# Fitting a minibinder to tubulin-specific chaperone A

A methionine, with a tyrosine next to it, interrupts a long run of charged side chains on the helical surface of arthropod tubulin-specific chaperone A. That surface is the target for a 91-residue minibinder. All structures and outcomes here come from a prediction model, and real binding may differ.

Target sequence: MADPRIKQIKIKTGVVKRLAKEKLMYEKEADKEKAKLEKMQASGDADAYIIRKQEEVIKESLMMVPDTMKRYQMAYNELQEILVFKKN

Starting binder: GIILAKLDPVTQYILLKRAVIAAEIALEYVEDGEKEDPDFERKYKFALGVFENYEENKEKVKKILKENFPASADDIIERVEKLAEKLRKIQ

Predicted structure:
């Protein structure tokens, strides 16, 4: 049977990888929402209510990125702790 | 649970987007054979719960999305429905 720490390293590496991807996905979503607002403003077709709703969406979408970054940093630190633990 | 159609439209839209992303990550856990990870269970249950509430209130939720987010409504509806089907197959 492989060393239990090797299994934990693989699991924690997967978590770090997925959180990095999750952050990228939220960044892409925020960029899409910004592009929609720019199109609305350039065309002049959307009324002020719709524009205000889009601005709120952009704000909420942007807040997901720091939240995911915090979770990523915590997962990365946990992985680093296991990697430097040699004798136990 | 949560009743999507009673939420403020921005909160409703953002919750659907969060569920879509959680569902995509949950499907990755399945592809990698790691359904035992507690993070899979959290993401899977969150997304499935939101999608089930969507199904129960579908016409009201669609109307709110089209009225408040006309540029985004069709896209988010399509994403939700496709991912809900994929999540149901995990069982």
């Amino acid at each position: 049977m492989a060393d239990p720490r090797i299994k934990q390293i693989k699991i924690k590496t997967g978590v770090v990888k997925r959180l990095a991807k999750e952050k990228l996905m939220y960044e892409k979503e925020a960029d899409k929402e910004k592009a929609k607002l720019e199109k609305m403003q350039a065309s002049g077709d959307a009324d002020a209510y719709i524009i205000r709703k889009q601005e709120e969406v952009i704000k909420e979408s942007l807040m997901m990125v720091p939240d995911t970054m915090k979770r990523y940093q915590m997962a990365y630190n946990e992985l680093q702790e296991i990697l430097v633990f040699k004798k136990n | 649970g949560i009743i999507l159609a009673k939420l403020d439209p921005v909160t409703q839209y953002i919750l659907l987007k969060r569920a879509v992303i959680a569902a995509e990550i949950a499907l990755e856990y399945v592809e990698d054979g790691e359904k035992e990870d507690p993070d899979f269970e959290r993401k899977y249950k969150f997304a499935l719960g939101v999608f089930e509430n969507y199904e129960e209130n579908k016409e009201k939720v669609k109307k709110i999305l089209k009225e408040n987010f006309p540029a985004s409504a069709d896209d988010i509806i399509e994403r939700v429905e496709k991912l809900a089907e994929k999540l149901r197959k995990i069982q």

Every mutation is in the binder, and target residues are always marked as such, since both chains have a K17 and an R18. Each step is compared with the current lead, initially the starting binder.

## Step 1: Y13F

Problem: Y13, in the first helix, hydrogen-bonds to target E33 and lies against target E33 and V57. What happens without its hydroxyl?

Solution: The variant is level by the score, and the lead stays. F13 loses the hydrogen bond but touches both residues, suggesting that the hydroxyl is dispensable.

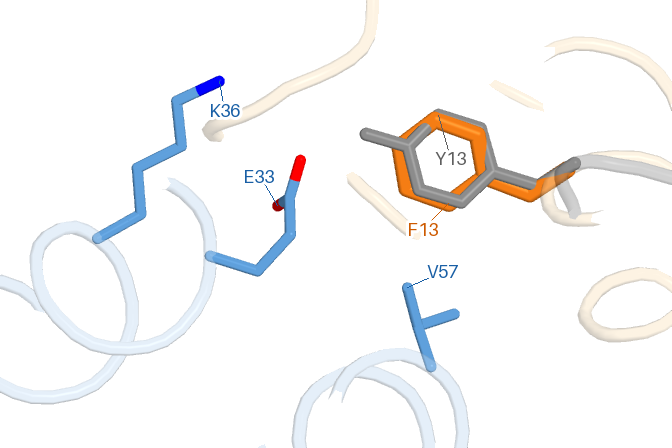
Y13F near target E33, K36 and V57, with the old side chain gray, the new one orange and target residues blue. Only one of the repeated predictions is pictured each time, with dashes for its possible hydrogen bonds; a bond that most other predictions lack is treated as absent in the text.

## Step 2: Y13L/E28Y/S72T

Problem: Besides Y13, this step replaces first-helix E28, salt-bridged to target K21, and loop residue S72, hydrogen-bonded to target K36. How does the trio fare?

Solution: It is inferior by the score. L13 touches only target V57, Y28 rests on target R18, and T72 hydrogen-bonds to target E33 and K36. The lost salt bridge may be responsible, though no mutation is isolated.

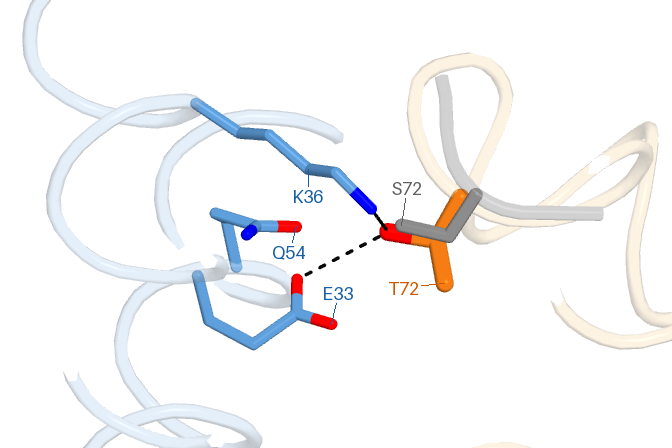
S72T with target E33, K36 and Q54.

## Step 3: R18Y

Problem: The binder's R18, in the first helix, leans on target M64. Can tyrosine take its place?

Solution: By the score, the variant is far inferior. The model cannot place it confidently, so its contacts are unknown. Perhaps a rigid ring fits poorly where a flexible, charged chain lies.

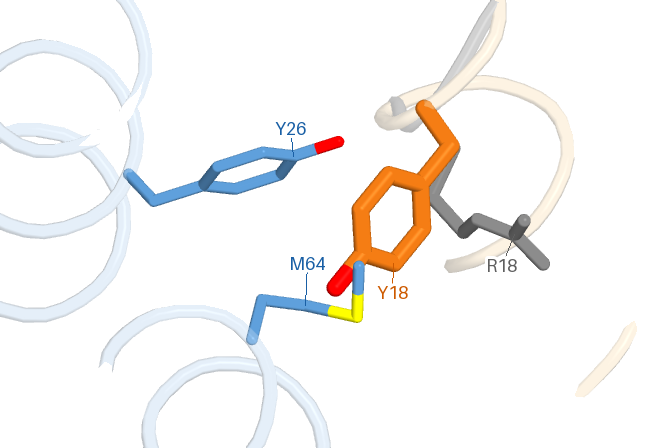
R18Y laid onto the earlier pose, with target Y26 and M64.

## Step 4: K66E

Problem: K66, in the second helix, has no lasting contact with the target. Does reversing its charge matter?

Solution: The score is essentially unchanged. E66 also stays clear of the target, which probably explains the indifference.

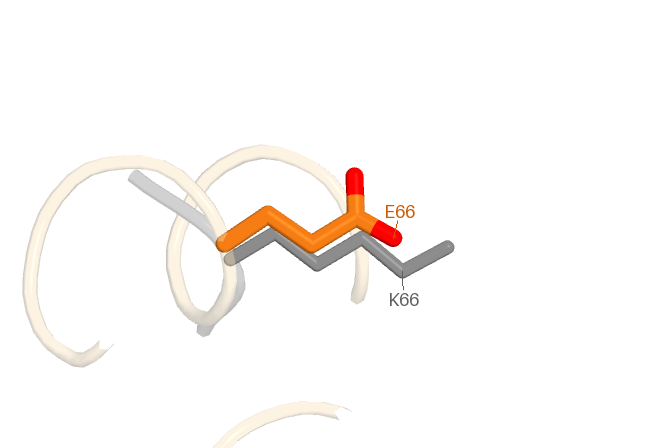
K66E, with no target residue close enough to draw.

## Step 5: E28A

Problem: E28 both presses against target K21 and pairs with its charge. What does trimming it to alanine do?

Solution: The result is inferior by the score. A28 makes no consistent contact, and several other binder contacts shift. This single mutation suggests that an acid facing the target's lysine is useful.

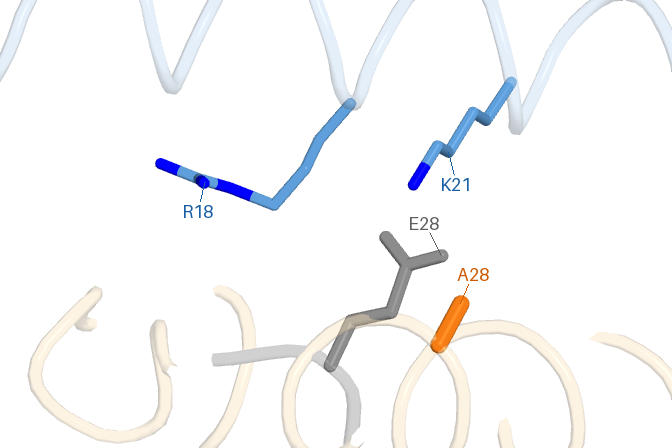
E28A with target R18 and K21.

## Step 6: I21L/I25A/E67L

Problem: In the first helix, I21 covers target M25 and Y26, while I25 meets target R18, E22 and M25. Second-helix E67 grazes target I50. What follows from changing all three?

Solution: This combination is inferior by the score. L21 keeps its partners and adds target E29, and L67 still grazes target I50, but A25 only brushes target M25. Lost packing at position 25 is a plausible, unproven cause.

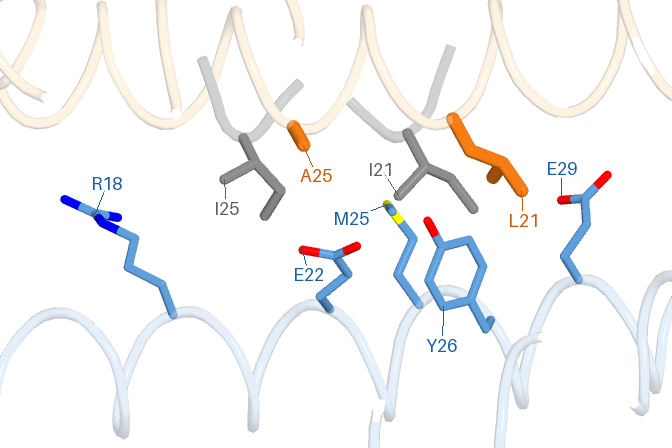
I21L/I25A with target R18, E22, M25, Y26 and E29.

## Step 7: I25H/Y29D/E34D

Problem: I25, first-helix Y29 and loop residue E34 all touch target R18, with E34 forming a salt bridge. How do these replacements compare?

Solution: Together they are inferior by the score. H25 keeps only target M25, and neither new aspartate holds a contact. Binder D37 picks up a salt bridge to target R18, apparently too little to offset the losses around that arginine.

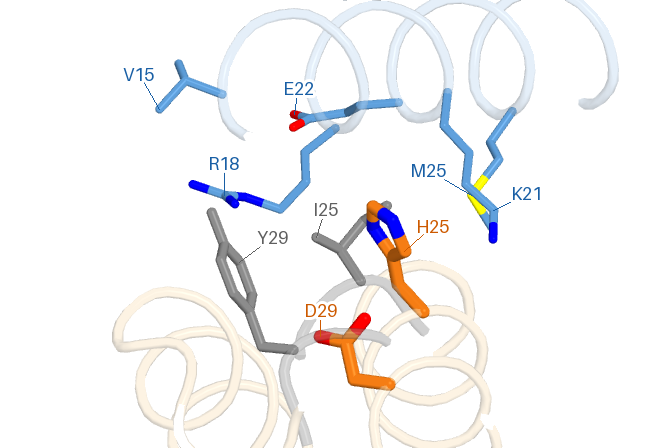
I25H/Y29D with target V15, R18, K21, E22 and M25.

## Step 8: I21Q

Problem: I21 offers target M25 and Y26 a purely nonpolar surface. What if it becomes an amide?

Solution: The score puts the two designs about even. Q21 lies against the same pair, presumably through its methylene groups, so this position seems to tolerate a polar tip.

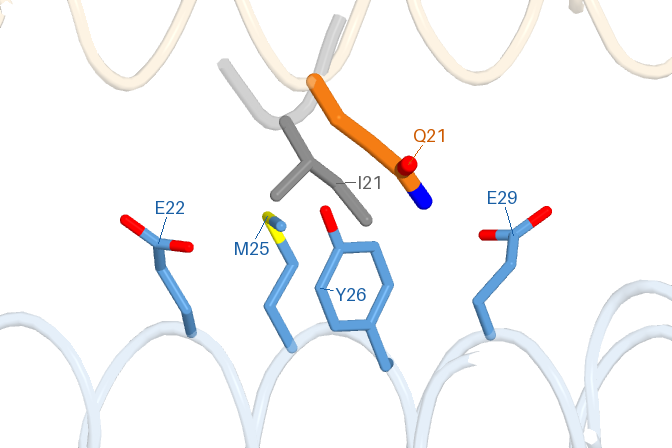
I21Q with target E22, M25, Y26 and E29.

## Step 9: I21M/A71D/R79E

Problem: Along with I21, this step changes loop residue A71, which skims target K36 and M40, and third-helix R79, salt-bridged to target E29 but near positive target K32. What is the net effect?

Solution: There is no clear change in the score, and the starting binder remains the lead. M21 adds target E29 to its partners, D71 meets target M40, and E79 loses contact. Giving up an attraction and a repulsion together may balance out.

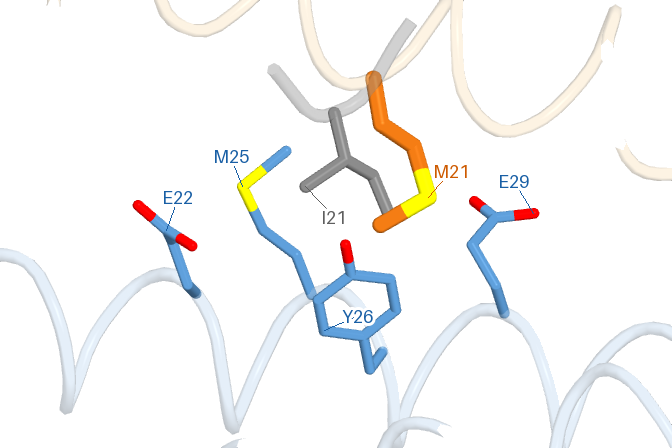
I21M with target E22, M25, Y26 and E29.

## Step 10: Y13T/I14Y/I21F

Problem: Y13 touches target E33 and V57, neighboring I14 touches target E60, and I21 touches target M25 and Y26. What comes of removing one ring and adding two?

Solution: The design is inferior by the score. Y14 extends to target M64 and F21 to target E29, while T13 loses contact. Either the gap at position 13 or the added bulk could be the cause.

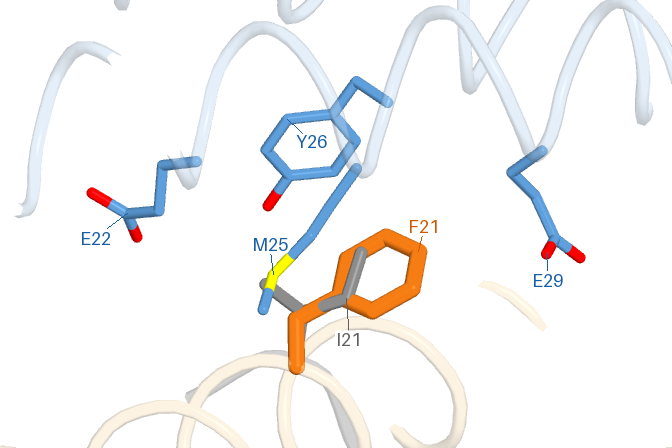
I21F with target E22, M25, Y26 and E29.

## Step 11: Y13F/K17Q/E28D

Problem: The binder's K17, in the first helix, forms salt bridges with target E29 and E33 and a hydrogen bond with target S61. Y13 bonds to target E33, and E28 to target K21. How does changing all three turn out?

Solution: The variant is superior by the score and becomes the current lead, carrying all three mutations forward. F13 rests on target V57, and D28 preserves the bridge to target K21. Q17 gives up both salt bridges but still touches target E29 and bonds to target S61.

A neutral amide may be cheaper to bury than a lysine. Y13F alone makes no difference, which points toward the other two mutations, but their shares cannot be separated.

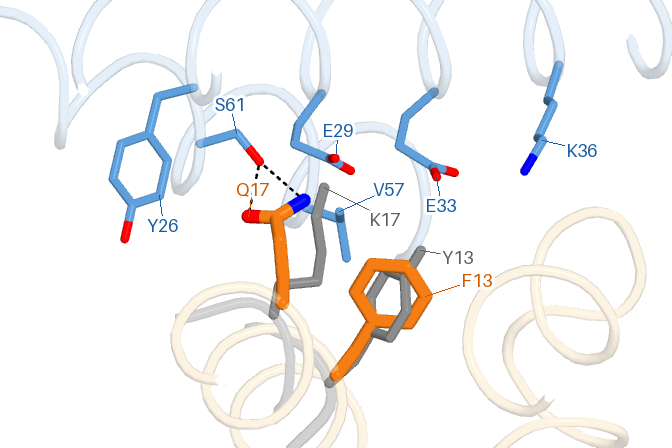
K17Q/Y13F with target Y26, E29, E33, K36, V57 and S61.

## Step 12: R18Y/F69N/R79F

Problem: In the current lead, binder R18 touches target Y26 and M64, loop residue F69 covers target K53 and V57, and R79 pairs with target E29. What does replacing them do?

Solution: The outcome is far inferior by the score, and no reliable pose emerges. R18Y does the same alone in step 3, so it may suffice here, leaving the other two mutations unjudged.

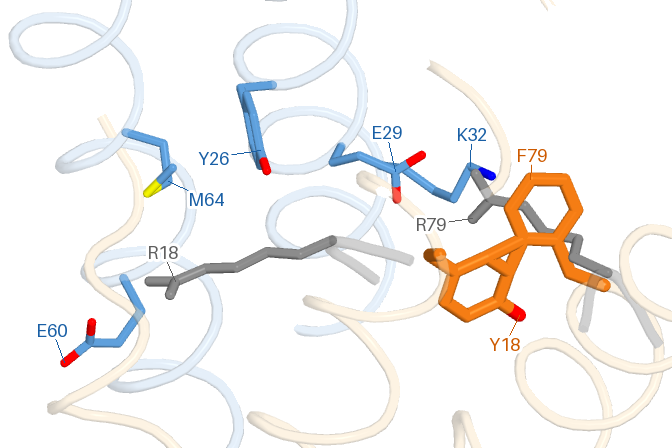
R18Y/R79F laid onto the earlier pose, with target Y26, E29, K32, E60 and M64.

## Step 13: D37N

Problem: D37, in the loop after the first helix, just reaches target I11 and V15. How does the corresponding amide fare?

Solution: D37N is superior by the score and joins the current lead. N37 nestles against target I11 and hydrogen-bonds to its backbone. Binder P38 and D39 now meet target I11 and V15 respectively, and D28 adds a salt bridge to target R18, although a few contacts elsewhere lapse.

Asparagine can donate a hydrogen bond, which a charged aspartate cannot. Shedding the charge probably also helps the loop settle on this nonpolar patch.

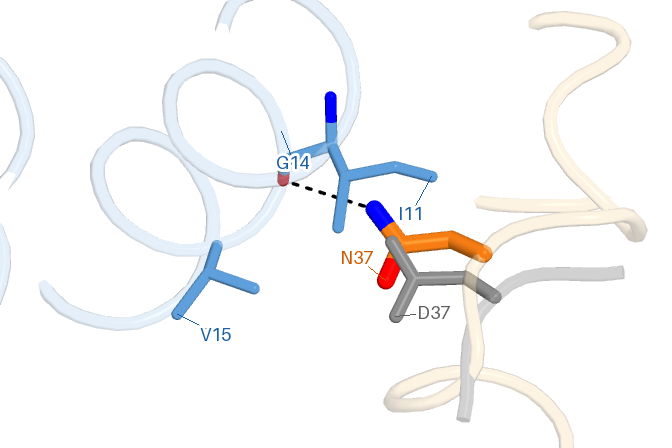
D37N with target I11, G14 and V15.

## Step 14: A71Q

Problem: A71 now sits against target M40. Does a longer, polar side chain change anything?

Solution: The score hardly moves, so the mutation is not kept. Q71 touches target K36 as well as M40, showing that an extra contact need not improve a prediction.

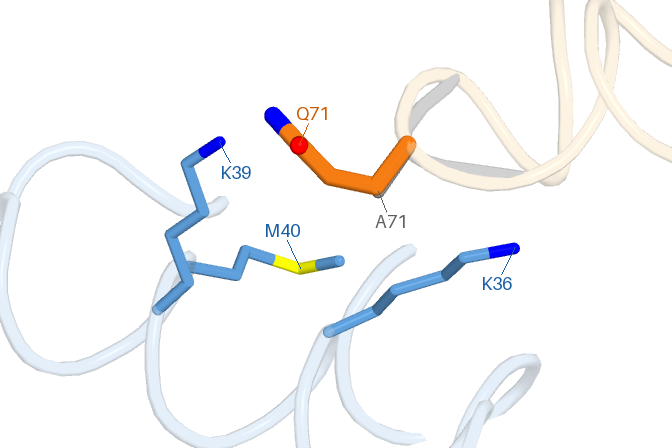
A71Q with target K36, K39 and M40.

## Step 15: Q17F/N68M/P70V

Problem: Q17 hydrogen-bonds to target S61, second-helix N68 does so to target Y49, and loop residue P70 lies on target I50. What happens with these nonpolar replacements?

Solution: The design is far inferior by the score, and its placement is too uncertain to read contacts from. Lost hydrogen bonds, crowding at position 17 or a loop reshaped without its proline could each contribute.

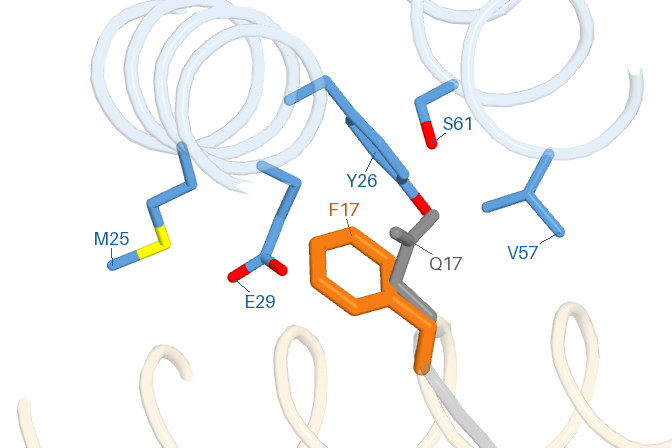
Q17F laid onto the earlier pose, with target M25, Y26, E29, V57 and S61.

## Step 16: F69M

Problem: The ring of F69 spans target K53 and V57. Can methionine stand in?

Solution: The two are comparable by the score, and F69 stays. M69 retains only target V57, while binder V10 gains contact with that valine and F13 with target E33. The neighbors may compensate for the missing ring.

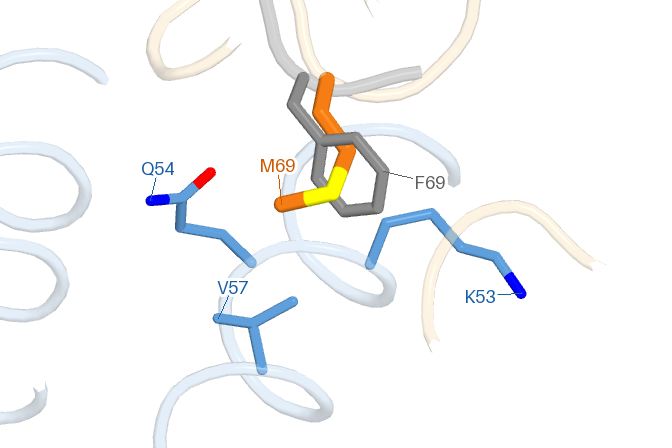
F69M with target K53, Q54 and V57.

## Step 17: R79W

Problem: R79 lies between an attraction to target E29 and a repulsion from target K32. What does tryptophan do there?

Solution: By the score, it is far inferior. The binder adopts a different pose, with W79 against target I6 and K10. Step 9 loses the same salt bridge without a net penalty, so the large nonpolar ring is the likelier cause, perhaps by favoring a competing patch.

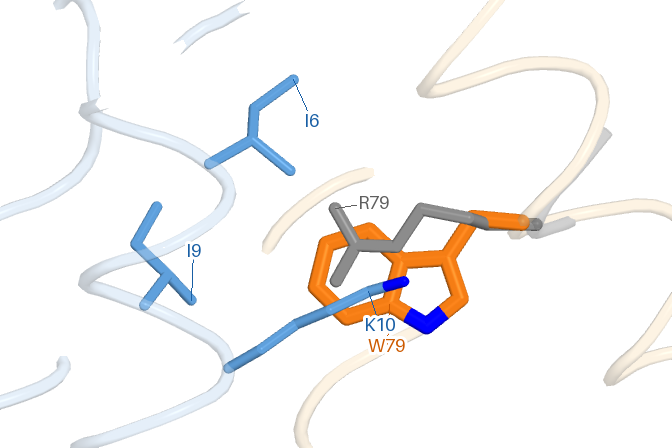
R79W with target I6, I9 and K10, the old binder laid onto the new pose.

## Step 18: D75T

Problem: D75, in the third helix, forms a salt bridge with target K36 but sits near negative target E33. What if it is neutralized?

Solution: The score shows a near tie, and the lead keeps D75. T75 only grazes target K36, so the lost attraction and relieved repulsion may cancel.

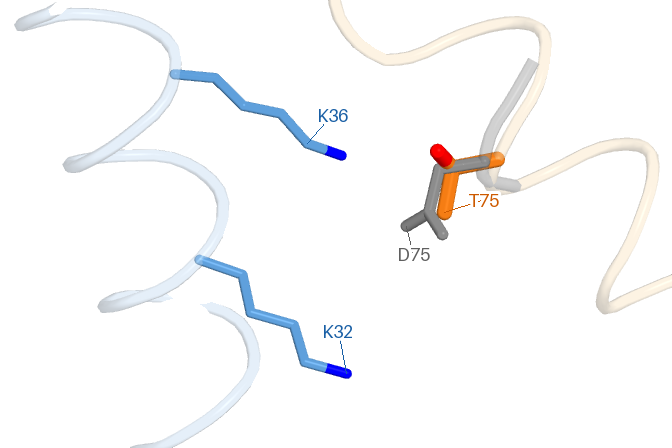
D75T with target K32 and K36.

## Step 19: E24R

Problem: E24, in the first helix, makes only glancing contact with target M25. How does arginine compare?

Solution: It is about equal by the score and is not adopted. R24 lies against target M25 but forms no salt bridge, so charge seems to matter little here.

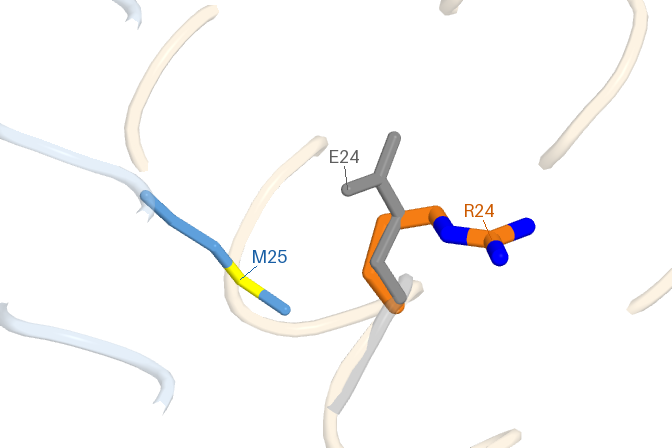
E24R with target M25.

## The resulting design

The best design comes from step 13 and carries Y13F/K17Q/E28D/D37N. It is far superior to the start by the score, and its interface is predicted with confidence.

Final binder: GIILAKLDPVTQFILLQRAVIAAEIALDYVEDGEKENPDFERKYKFALGVFENYEENKEKVKKILKENFPASADDIIERVEKLAEKLRKIQ

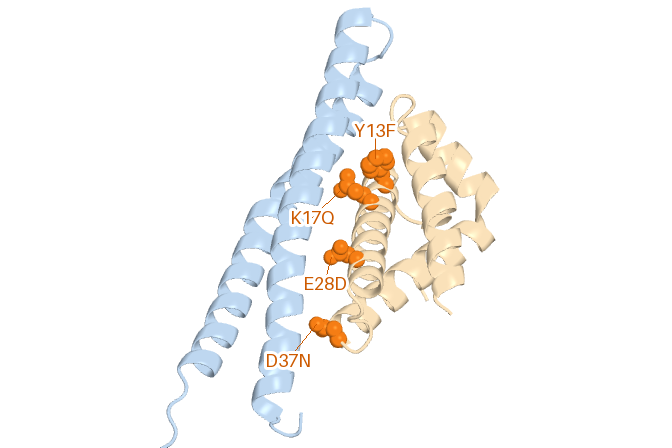
The final complex, with the target pale blue, the binder pale orange and side chains that differ from the start as orange spheres.

## What this target wants from a binder

The predictions favor a first helix that lays substantial side chains along the target: F13 and I14 at target V57, R18 at target Y26 and M64, and I21 and I25 at target M25. Position 13 accepts either tyrosine or phenylalanine, and position 21 tolerates glutamine or methionine. The best design has a neutral amide at 17, bonded to target S61.

Acids suit the target's basic patch. D28 pairs with target R18 and K21, with D32 and E34 also engaging target R18. Just beyond, asparagine is preferred to aspartate at 37, where it bonds to the backbone of target I11. At the other end, N68, F69 and P70 cover target Y49, K53, V57 and I50, with methionine acceptable at 69. Positions 24, 66, 71 and 75 tolerate the substitutions tried.

The predictions argue against tyrosine at 18, tryptophan at 79 and removing the acid at 28. With less certainty, because the mutations come in groups, they also disfavor small residues at 13 or 25, stripping contacts from target R18, and making 17 and 68 nonpolar while replacing P70.